Stepwise redesign of a minibinder against a putative restriction endonuclease

The target was a putative restriction endonuclease domain-containing protein from Sulfoacidibacillus ferrooxidans.

Target sequence: MAAVNPEDLERYEMIEGVVYDMSPSPSEGHQRATTAIGSLFFSAFKGQCRTYVSPFDVWPTGDTKDAYVQPDVTVICNANKITHDGCVGAPDLVVEVLSPSTAGKDRKAKLHLYQRSGVREYWIVDPVMRTVEVFSIDQNIFGPAETYAAGEDEFVPVGIKEGLQISLGDIFN

Starting minibinder: MVKFSERARRFLFNMSEFAMYIDDDDDYQAMYEILYLLRTGELTDEEAERRMRELGERVGPEFEELFERVMGR

A model of the two together, with the target as the first chain:
């Protein structure tokens, strides 16, 4: 068996030098949630921040040997971080929409990565559970998630933009 | 999807914290399945509690301590 080489993968992520194969295609629910959030954020942040949907390359620590990710949705309010090739430095808000193969990585490795990189707000979106877990930075540490669930809550507040909230029905229906 | 019971909300509100104590992908998937079945109403609160406790015995003491804290509130 040859060793896994990122140049042999159609899509990959790298966190602390560990390479993850991201080639499996996302489900319909994953795509629908990603599309909804990306569209809603694009509209809401227009004129203030740039919104991107995957694939979009992000080096959140600024060190290409440390981490390389392609978040499902990325909001960047400091244009100096945007290059021709993607984002170098921490985005303001990152959304990861879970799939079965990535769920543990999204809850542990990426939480730590985004915290130490300085991401202000991190969303874990579960299209199967129909939940949104929101982590917000406070004194360089993410606090416990605020969890929002379809059927229980109607809206998710977007902490980096005062007064903005997103309908859970729009995300999951 | 059924409306959450109080027990289901406690588990879901703490899902990311439980996940921090799980290193094994199979254990993570076991927790996820328990919570999904609870979410859909296919598992009673009592059975979900039992399975989460059994999982904690496999995962370790930090998970078990969190579980008892969640169940005590």
């Amino acid at each position: 068996m040859a060793a896994v080489n990122p140049e042999d993968l159609e899509r990959y992520e790298m966190i602390e030098g560990v390479v993850y194969d991201m080639s499996p295609s996302p489900s319909e629910g994953h795509q629908r949630a990603t599309t909804a959030i990306g569209s809603l954020f694009f509209s809401a942040f227009k004129g203030q921040c740039r919104t991107y949907v995957s694939p979009f390359d992000v080096w959140p620590t600024g060190d290409t040997k440390d981490a390389y990710v392609q978040p499902d949705v990325t909001v960047i309010c400091n244009a100096n971080k945007i290059t021709h090739d993607g984002c170098v430095g921490a985005p303001d808000l990152v959304v990861e929409v879970l799939s079965p193969s990535t769920a543990g990585k999204d809850r542990k490795a990426k939480l730590h990565l985004y915290q130490r990189s300085g991401v202000r707000e991190y969303w874990i979106v579960d299209p199967v559970m129909r939940t949104v877990e929101v982590f917000s930075i406070d004194q360089n540490i993410f606090g416990p998630a605020e969890t929002y669930a379809a059927g229980e809550d109607e809206f998710v507040p977007v902490g980096i933009k005062e007064g903005l909230q997103i309908s859970l029905g729009d995300i999951f229906n | 999807m059924v409306k959450f019971s109080e027990r289901a909300r406690r588990f879901l509100f703490n899902m990311s914290e439980f996940a921090m104590y799980i290193d094994d992908d199979d254990d993570y998937q076991a927790m996820y399945e328990i919570l999904y079945l609870l979410r859909t109403g296919e598992l009673t609160d009592e059975e979900a509690e039992r399975r989460m406790r059994e999982l904690g015995e496999r995962v370790g003491p930090e998970f078990e301590e969190l579980f008892e804290r969640v169940m005590g509130r």

All structures and all effects on binding described here were computed, not measured.

The first mutant combined Tyr28Phe, Gln29Ala and Leu35Ala, and was predicted to bind far more weakly than the starting design, which remained the incumbent. All three sites lay in the binder's second helix. Phe28 still rested against target Ala103 but lacked the hydroxyl that had hydrogen-bonded to target Arg107, and Ala29 gave up a bond to the backbone of target Pro100. Position 35 only grazed target Met129 either way. The lost hydrogen bonds were a plausible cause.

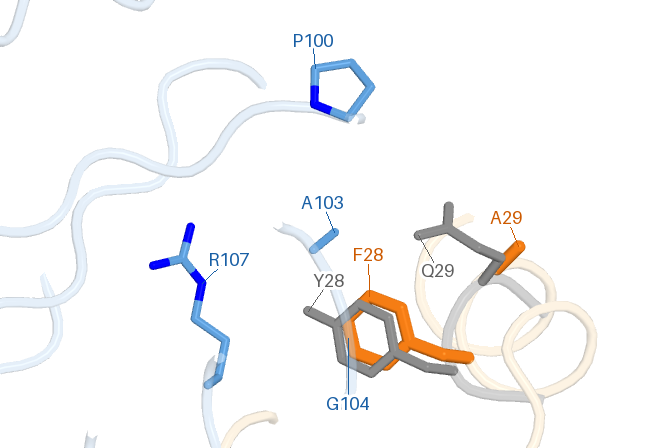
Tyr28Phe and Gln29Ala near target Pro100, Ala103 and Arg107, with old side chains gray, new ones orange and target residues blue. The close-ups each come from a single predicted structure, whose polar contacts are dashed; a bond that most other predictions lack is treated as absent in the text.

The modelled interaction between the target and the mutant carrying Leu12Val, Ala19Pro, Tyr28Asn and Arg39Ala suffered greatly. No reliable bound arrangement emerged. In the incumbent, Leu12 and Arg39 had leaned on target Met129, while Ala19 and Tyr28 had met target Arg107. Shorter side chains may have failed to reach, and proline may have distorted the first helix.

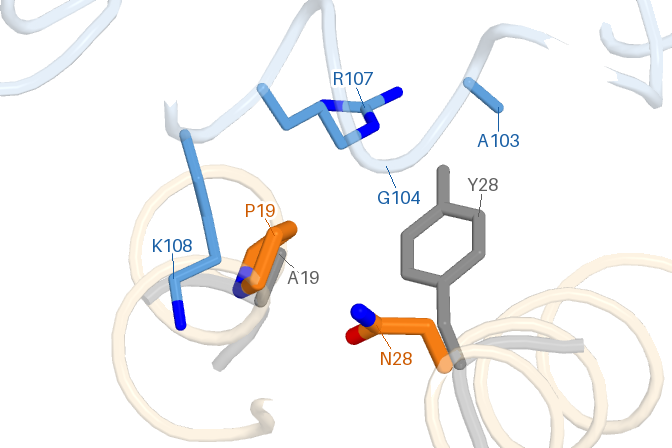
Tyr28Asn and Ala19Pro, overlaid on the incumbent's pose, near target Ala103, Arg107 and Lys108.

Engineered into the incumbent, Asp25Glu tightened predicted binding and was carried forward. Asp25, in the second helix, had made no lasting contact. Glu25 lay against target Ala103 and hydrogen-bonded to the backbone of target Gly104 and Lys105, although binder Tyr28 lost its own contact with that alanine. One extra methylene apparently brought the same charge within reach of the target.

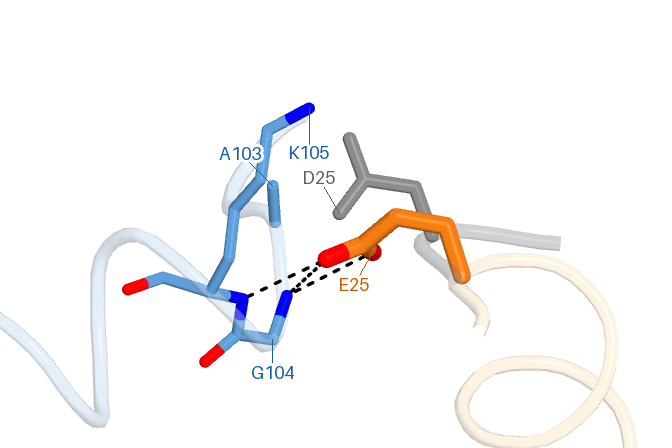
Asp25Glu with target Ala103, Gly104 and Lys105.

Met1Arg, Arg9Ser and Tyr32Arg, when placed in the incumbent, caused a large unfavorable shift in computed binding. The mutant could not be positioned with confidence. Met1 had held no steady contact, but Arg9 had formed a salt bridge with target Glu152, and Tyr32 had hydrogen-bonded to target Asp126 while covering target Met129. Losing either of those anchors could have been responsible.

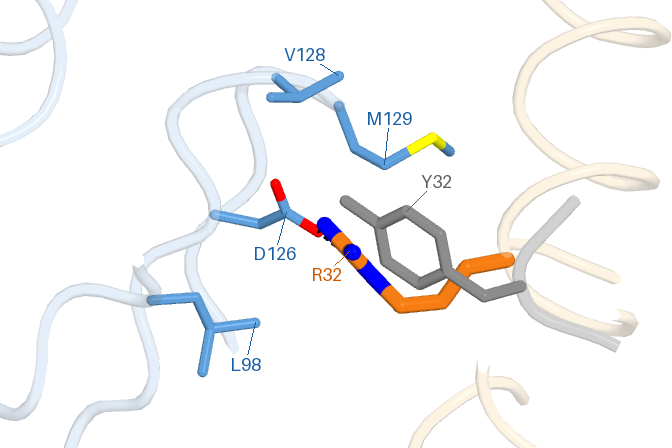
Tyr32Arg with target Leu98, Asp126, Val128 and Met129.

Predicted binding after Ser16Glu moved sharply downward relative to the incumbent. Ser16, in the first helix, had hydrogen-bonded to target Glu133 and sat against target Phe135. The mutant gave no dependable complex, so it could only be inferred that a larger, negative side chain beside that glutamate was hard to accommodate in this design.

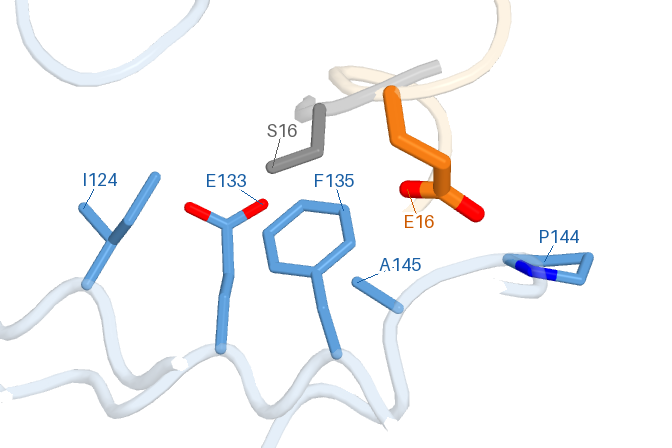
Ser16Glu with target Ile124, Glu133 and Phe135.

Together, Val2Gly, Phe13Asn, Met20Glu and Arg39Val were predicted to strengthen binding, and all four entered the incumbent. Phe13, in the first helix, had simply rested on target Thr147 and Ala149. Asn13 hydrogen-bonded to both the side chain and backbone of target Thr147 and made a backbone-to-backbone bond with target Ala145. Binder Arg9 and Leu12 also gained bonds to that threonine, suggesting that this target strand suited polar partners. Glu20 bonded to target His112, whereas Met20 had only brushed target Lys108. Val39, however, surrendered the arginine's hydrogen bonds, so not every replacement need have helped.

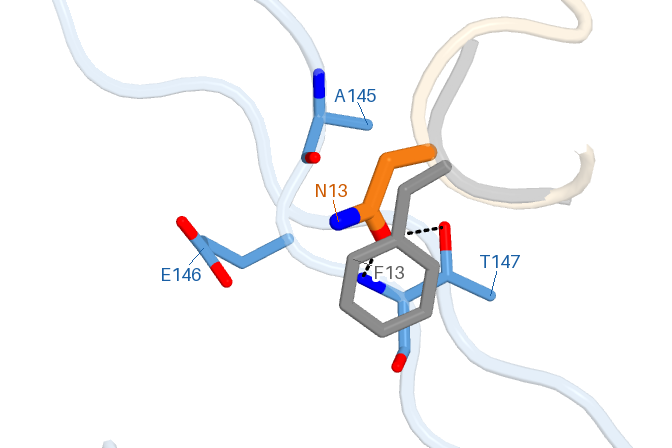
Phe13Asn near target Ala145, Glu146 and Thr147, with the old binder overlaid on the new pose.

The predicted interaction with the mutant bearing Phe4Leu, Asn13Arg, Asn14Thr and Tyr32Phe suffered heavily. The binder shifted on the target. Arg13 kept none of the asparagine's bonds, Leu4 left target Ala149 and Glu152, and Thr14 found no partner. Phe32, with no hydroxyl for target Asp126, lay instead on target Leu98, Ala103 and Arg107. The missing hydrogen bonds had probably helped hold the binder in register.

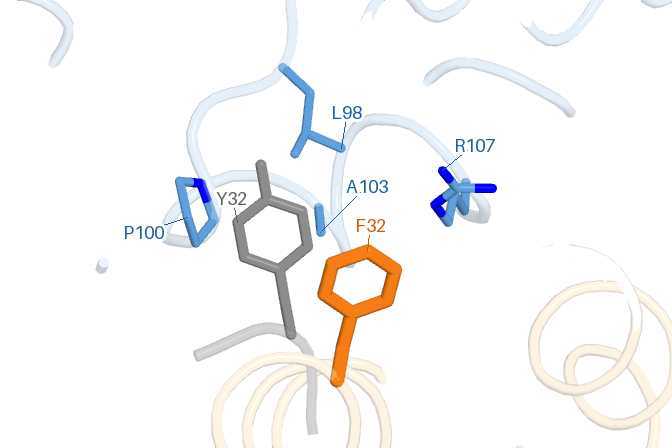
Tyr32Phe near target Leu98, Ala103 and Arg107, with the old binder overlaid on the new pose.

Introduced into the incumbent, Arg9Lys, Glu20Arg and Gln29Glu greatly loosened modelled binding. Lys9 kept the charge but reproduced neither the arginine's salt bridge, by then with target Asp153, nor its bond to the backbone of target Thr147. The branched guanidinium group may have been better at serving both. Arg20 lost target His112, Glu29 made no stable contact, and binder Asn13 came away from target Ala145.

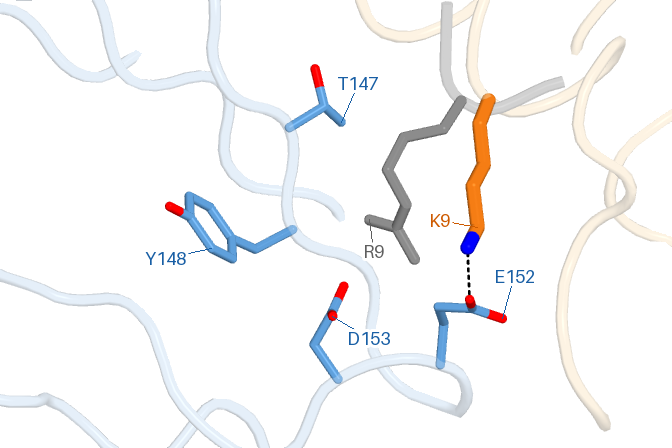
Arg9Lys with target Thr147, Glu152 and Asp153.

Phe4Met alone left predicted binding about where it was, and the incumbent stood. This binder loop residue lost contact with target Ala149 but kept its packing and backbone hydrogen bond with target Glu152. A bond made by the main chain would not be expected to require an aromatic ring.

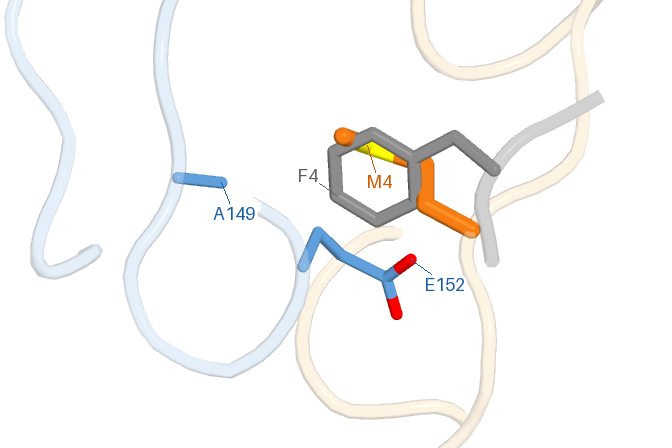
Phe4Met with target Ala149 and Glu152.

After Leu12Phe, Glu20Tyr and Tyr36Trp, computed binding moved downward from that of the incumbent. Trp36 covered target Val128 and Met129 as tyrosine had. Phe12 added contact with target Met129 but lost the leucine's backbone bond to target Thr147. Tyr20 did not engage target His112, and binder Glu25 let go of target Ala103 and Gly104. Added aromatic bulk seemingly did not repay these losses.

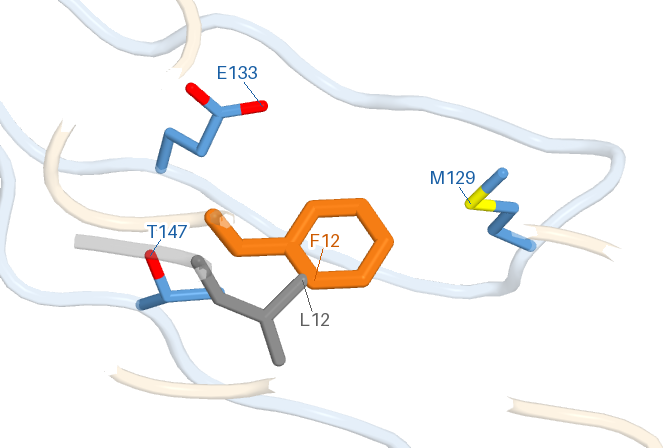
Leu12Phe with target Met129, Glu133 and Thr147.

The combination of Arg9Met, Leu12Val and Ala19Phe was predicted to weaken binding severely. With no trustworthy placement of the mutant, the reasons remained conjectural. Methionine could not replace the polar bonds from Arg9 to target Thr147 and Asp153, valine favors helices less than leucine, and Phe19 may have crowded target Arg107 and Lys108.

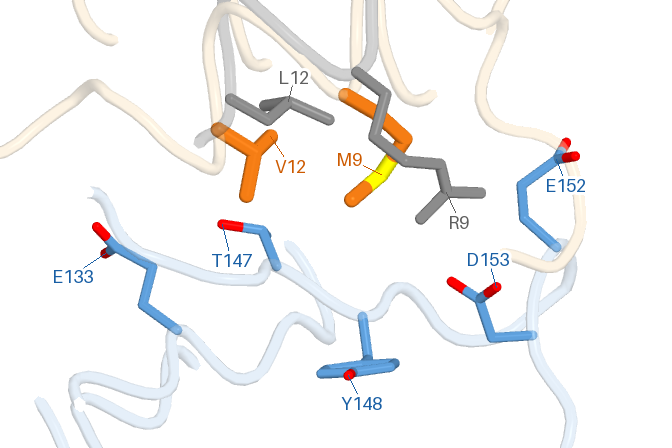
Arg9Met and Leu12Val, overlaid on the incumbent's pose, near target Glu133, Thr147 and Asp153.

For the mutant with Asn13Leu, Met15Phe and Glu20Met, the modelled interaction suffered badly. Leu13, similar in size to asparagine but nonpolar, touched target Thr147 without bonding to it, and binder Arg9 and Leu12 lost their bonds there too. Phe15 retained target Arg107 but not target Met129, while Met20 exchanged target His112 for a backbone bond to target Lys108. The pattern again pointed to the value of the polar network.

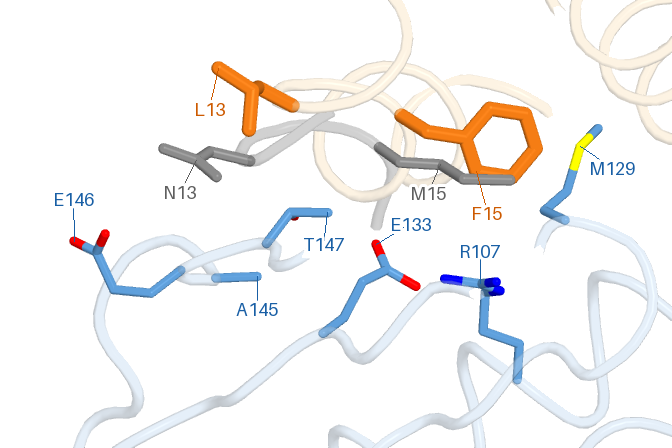
Asn13Leu and Met15Phe with target Arg107, Met129, Ala145 and Thr147.

Built into the incumbent, Phe4Met, Asn14Tyr and Val39Arg tightened predicted binding, and all three were kept. Tyr14 set its ring against target Pro144, which asparagine had scarcely reached. The restored Arg39 hydrogen-bonded to the backbone of target Met129, Arg130 and Ala150 and lay along target Ala149. Since Phe4Met alone had been neutral, the gain probably came from position 14, position 39 or both.

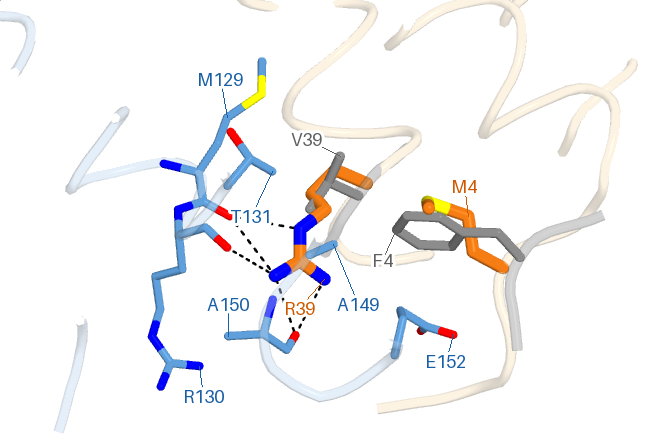
Val39Arg and Phe4Met with target Met129, Arg130, Ala150 and Glu152.

Glu17Leu, Glu20Asp, Tyr32Leu and Arg39Glu, when placed in the new incumbent, shifted computed binding very unfavorably. No convincing complex was obtained. Glu17 had barely met target Pro144, but the other sites had all supplied hydrogen bonds. Asp20 may have fallen short of target His112, Leu32 had no hydroxyl for target Asp126, and Glu39 could not donate to backbone carbonyls as arginine can.

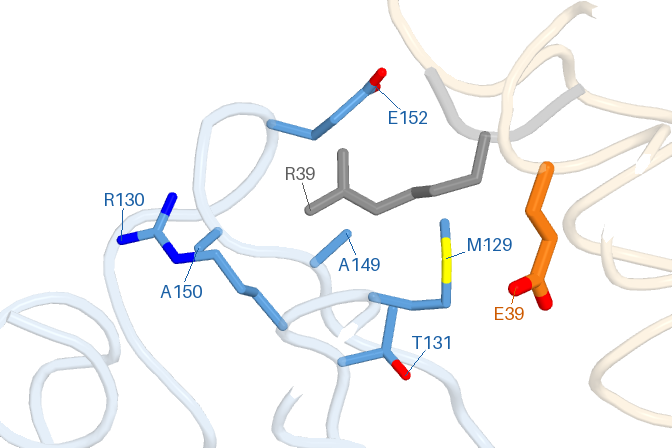
Arg39Glu with target Met129, Arg130, Ala149 and Ala150.

When Ser16Glu was tried again in this incumbent, predicted binding moved neither appreciably up nor down, and serine was retained. Here Ser16 bonded to target Arg107 rather than target Glu133. Glu16 made a salt bridge with that arginine and nestled against target Ile124 and Phe135, but it approached the like charge of target Glu133, and binder Met15 lost contact with the arginine. Gains and costs may have cancelled. A replacement that had been very damaging was thus tolerated in a different background.

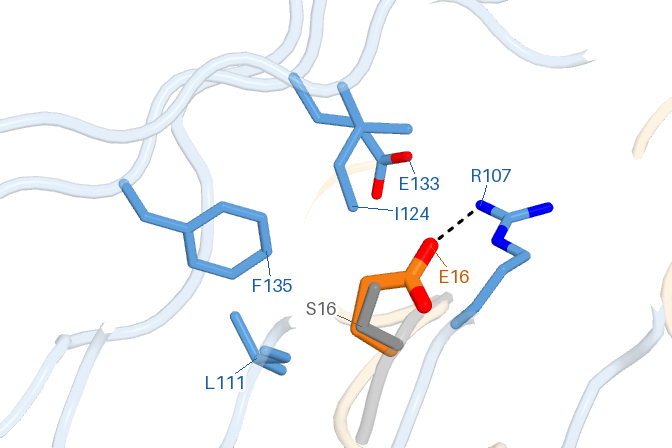
Ser16Glu with target Arg107, Ile124, Glu133 and Phe135.

The best design overall carried Val2Gly, Phe4Met, Phe13Asn, Asn14Tyr, Met20Glu and Asp25Glu. It had a confidently modelled interface and was predicted to bind far better than the starting design.

Final minibinder: MGKMSERARRFLNYMSEFAEYIDDEDDYQAMYEILYLLRTGELTDEEAERRMRELGERVGPEFEELFERVMGR

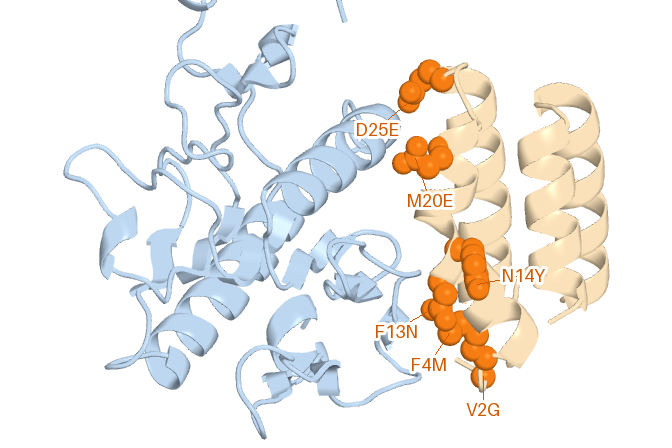
The final complex, with the target pale blue, the binder pale orange and side chains that differ from the start as orange spheres.

Against this target, the predictions favored well-placed hydrogen bonds, many of them to the target's backbone. In the binder's first helix, that meant Arg9, Leu12 and Asn13 around target Thr147, Glu20 at target His112, and Tyr14 packed on target Pro144. In the second helix, they favored tyrosines at 28 and 32 for target Arg107 and Asp126, an aromatic residue at 36 over target Val128 and Met129, and arginine at 39 for the nearby backbone. Glutamate at 25 was the only gain isolated by a single replacement, although its contacts were not among those of the final interface; most other preferences were inferred from combined changes. Position 4 accepted phenylalanine or methionine, and serine was the safer choice at 16. The predictions argued against stripping the tyrosine hydroxyls, replacing Arg9 even with lysine, or trading Asn13 and Glu20 for nonpolar or positively charged side chains.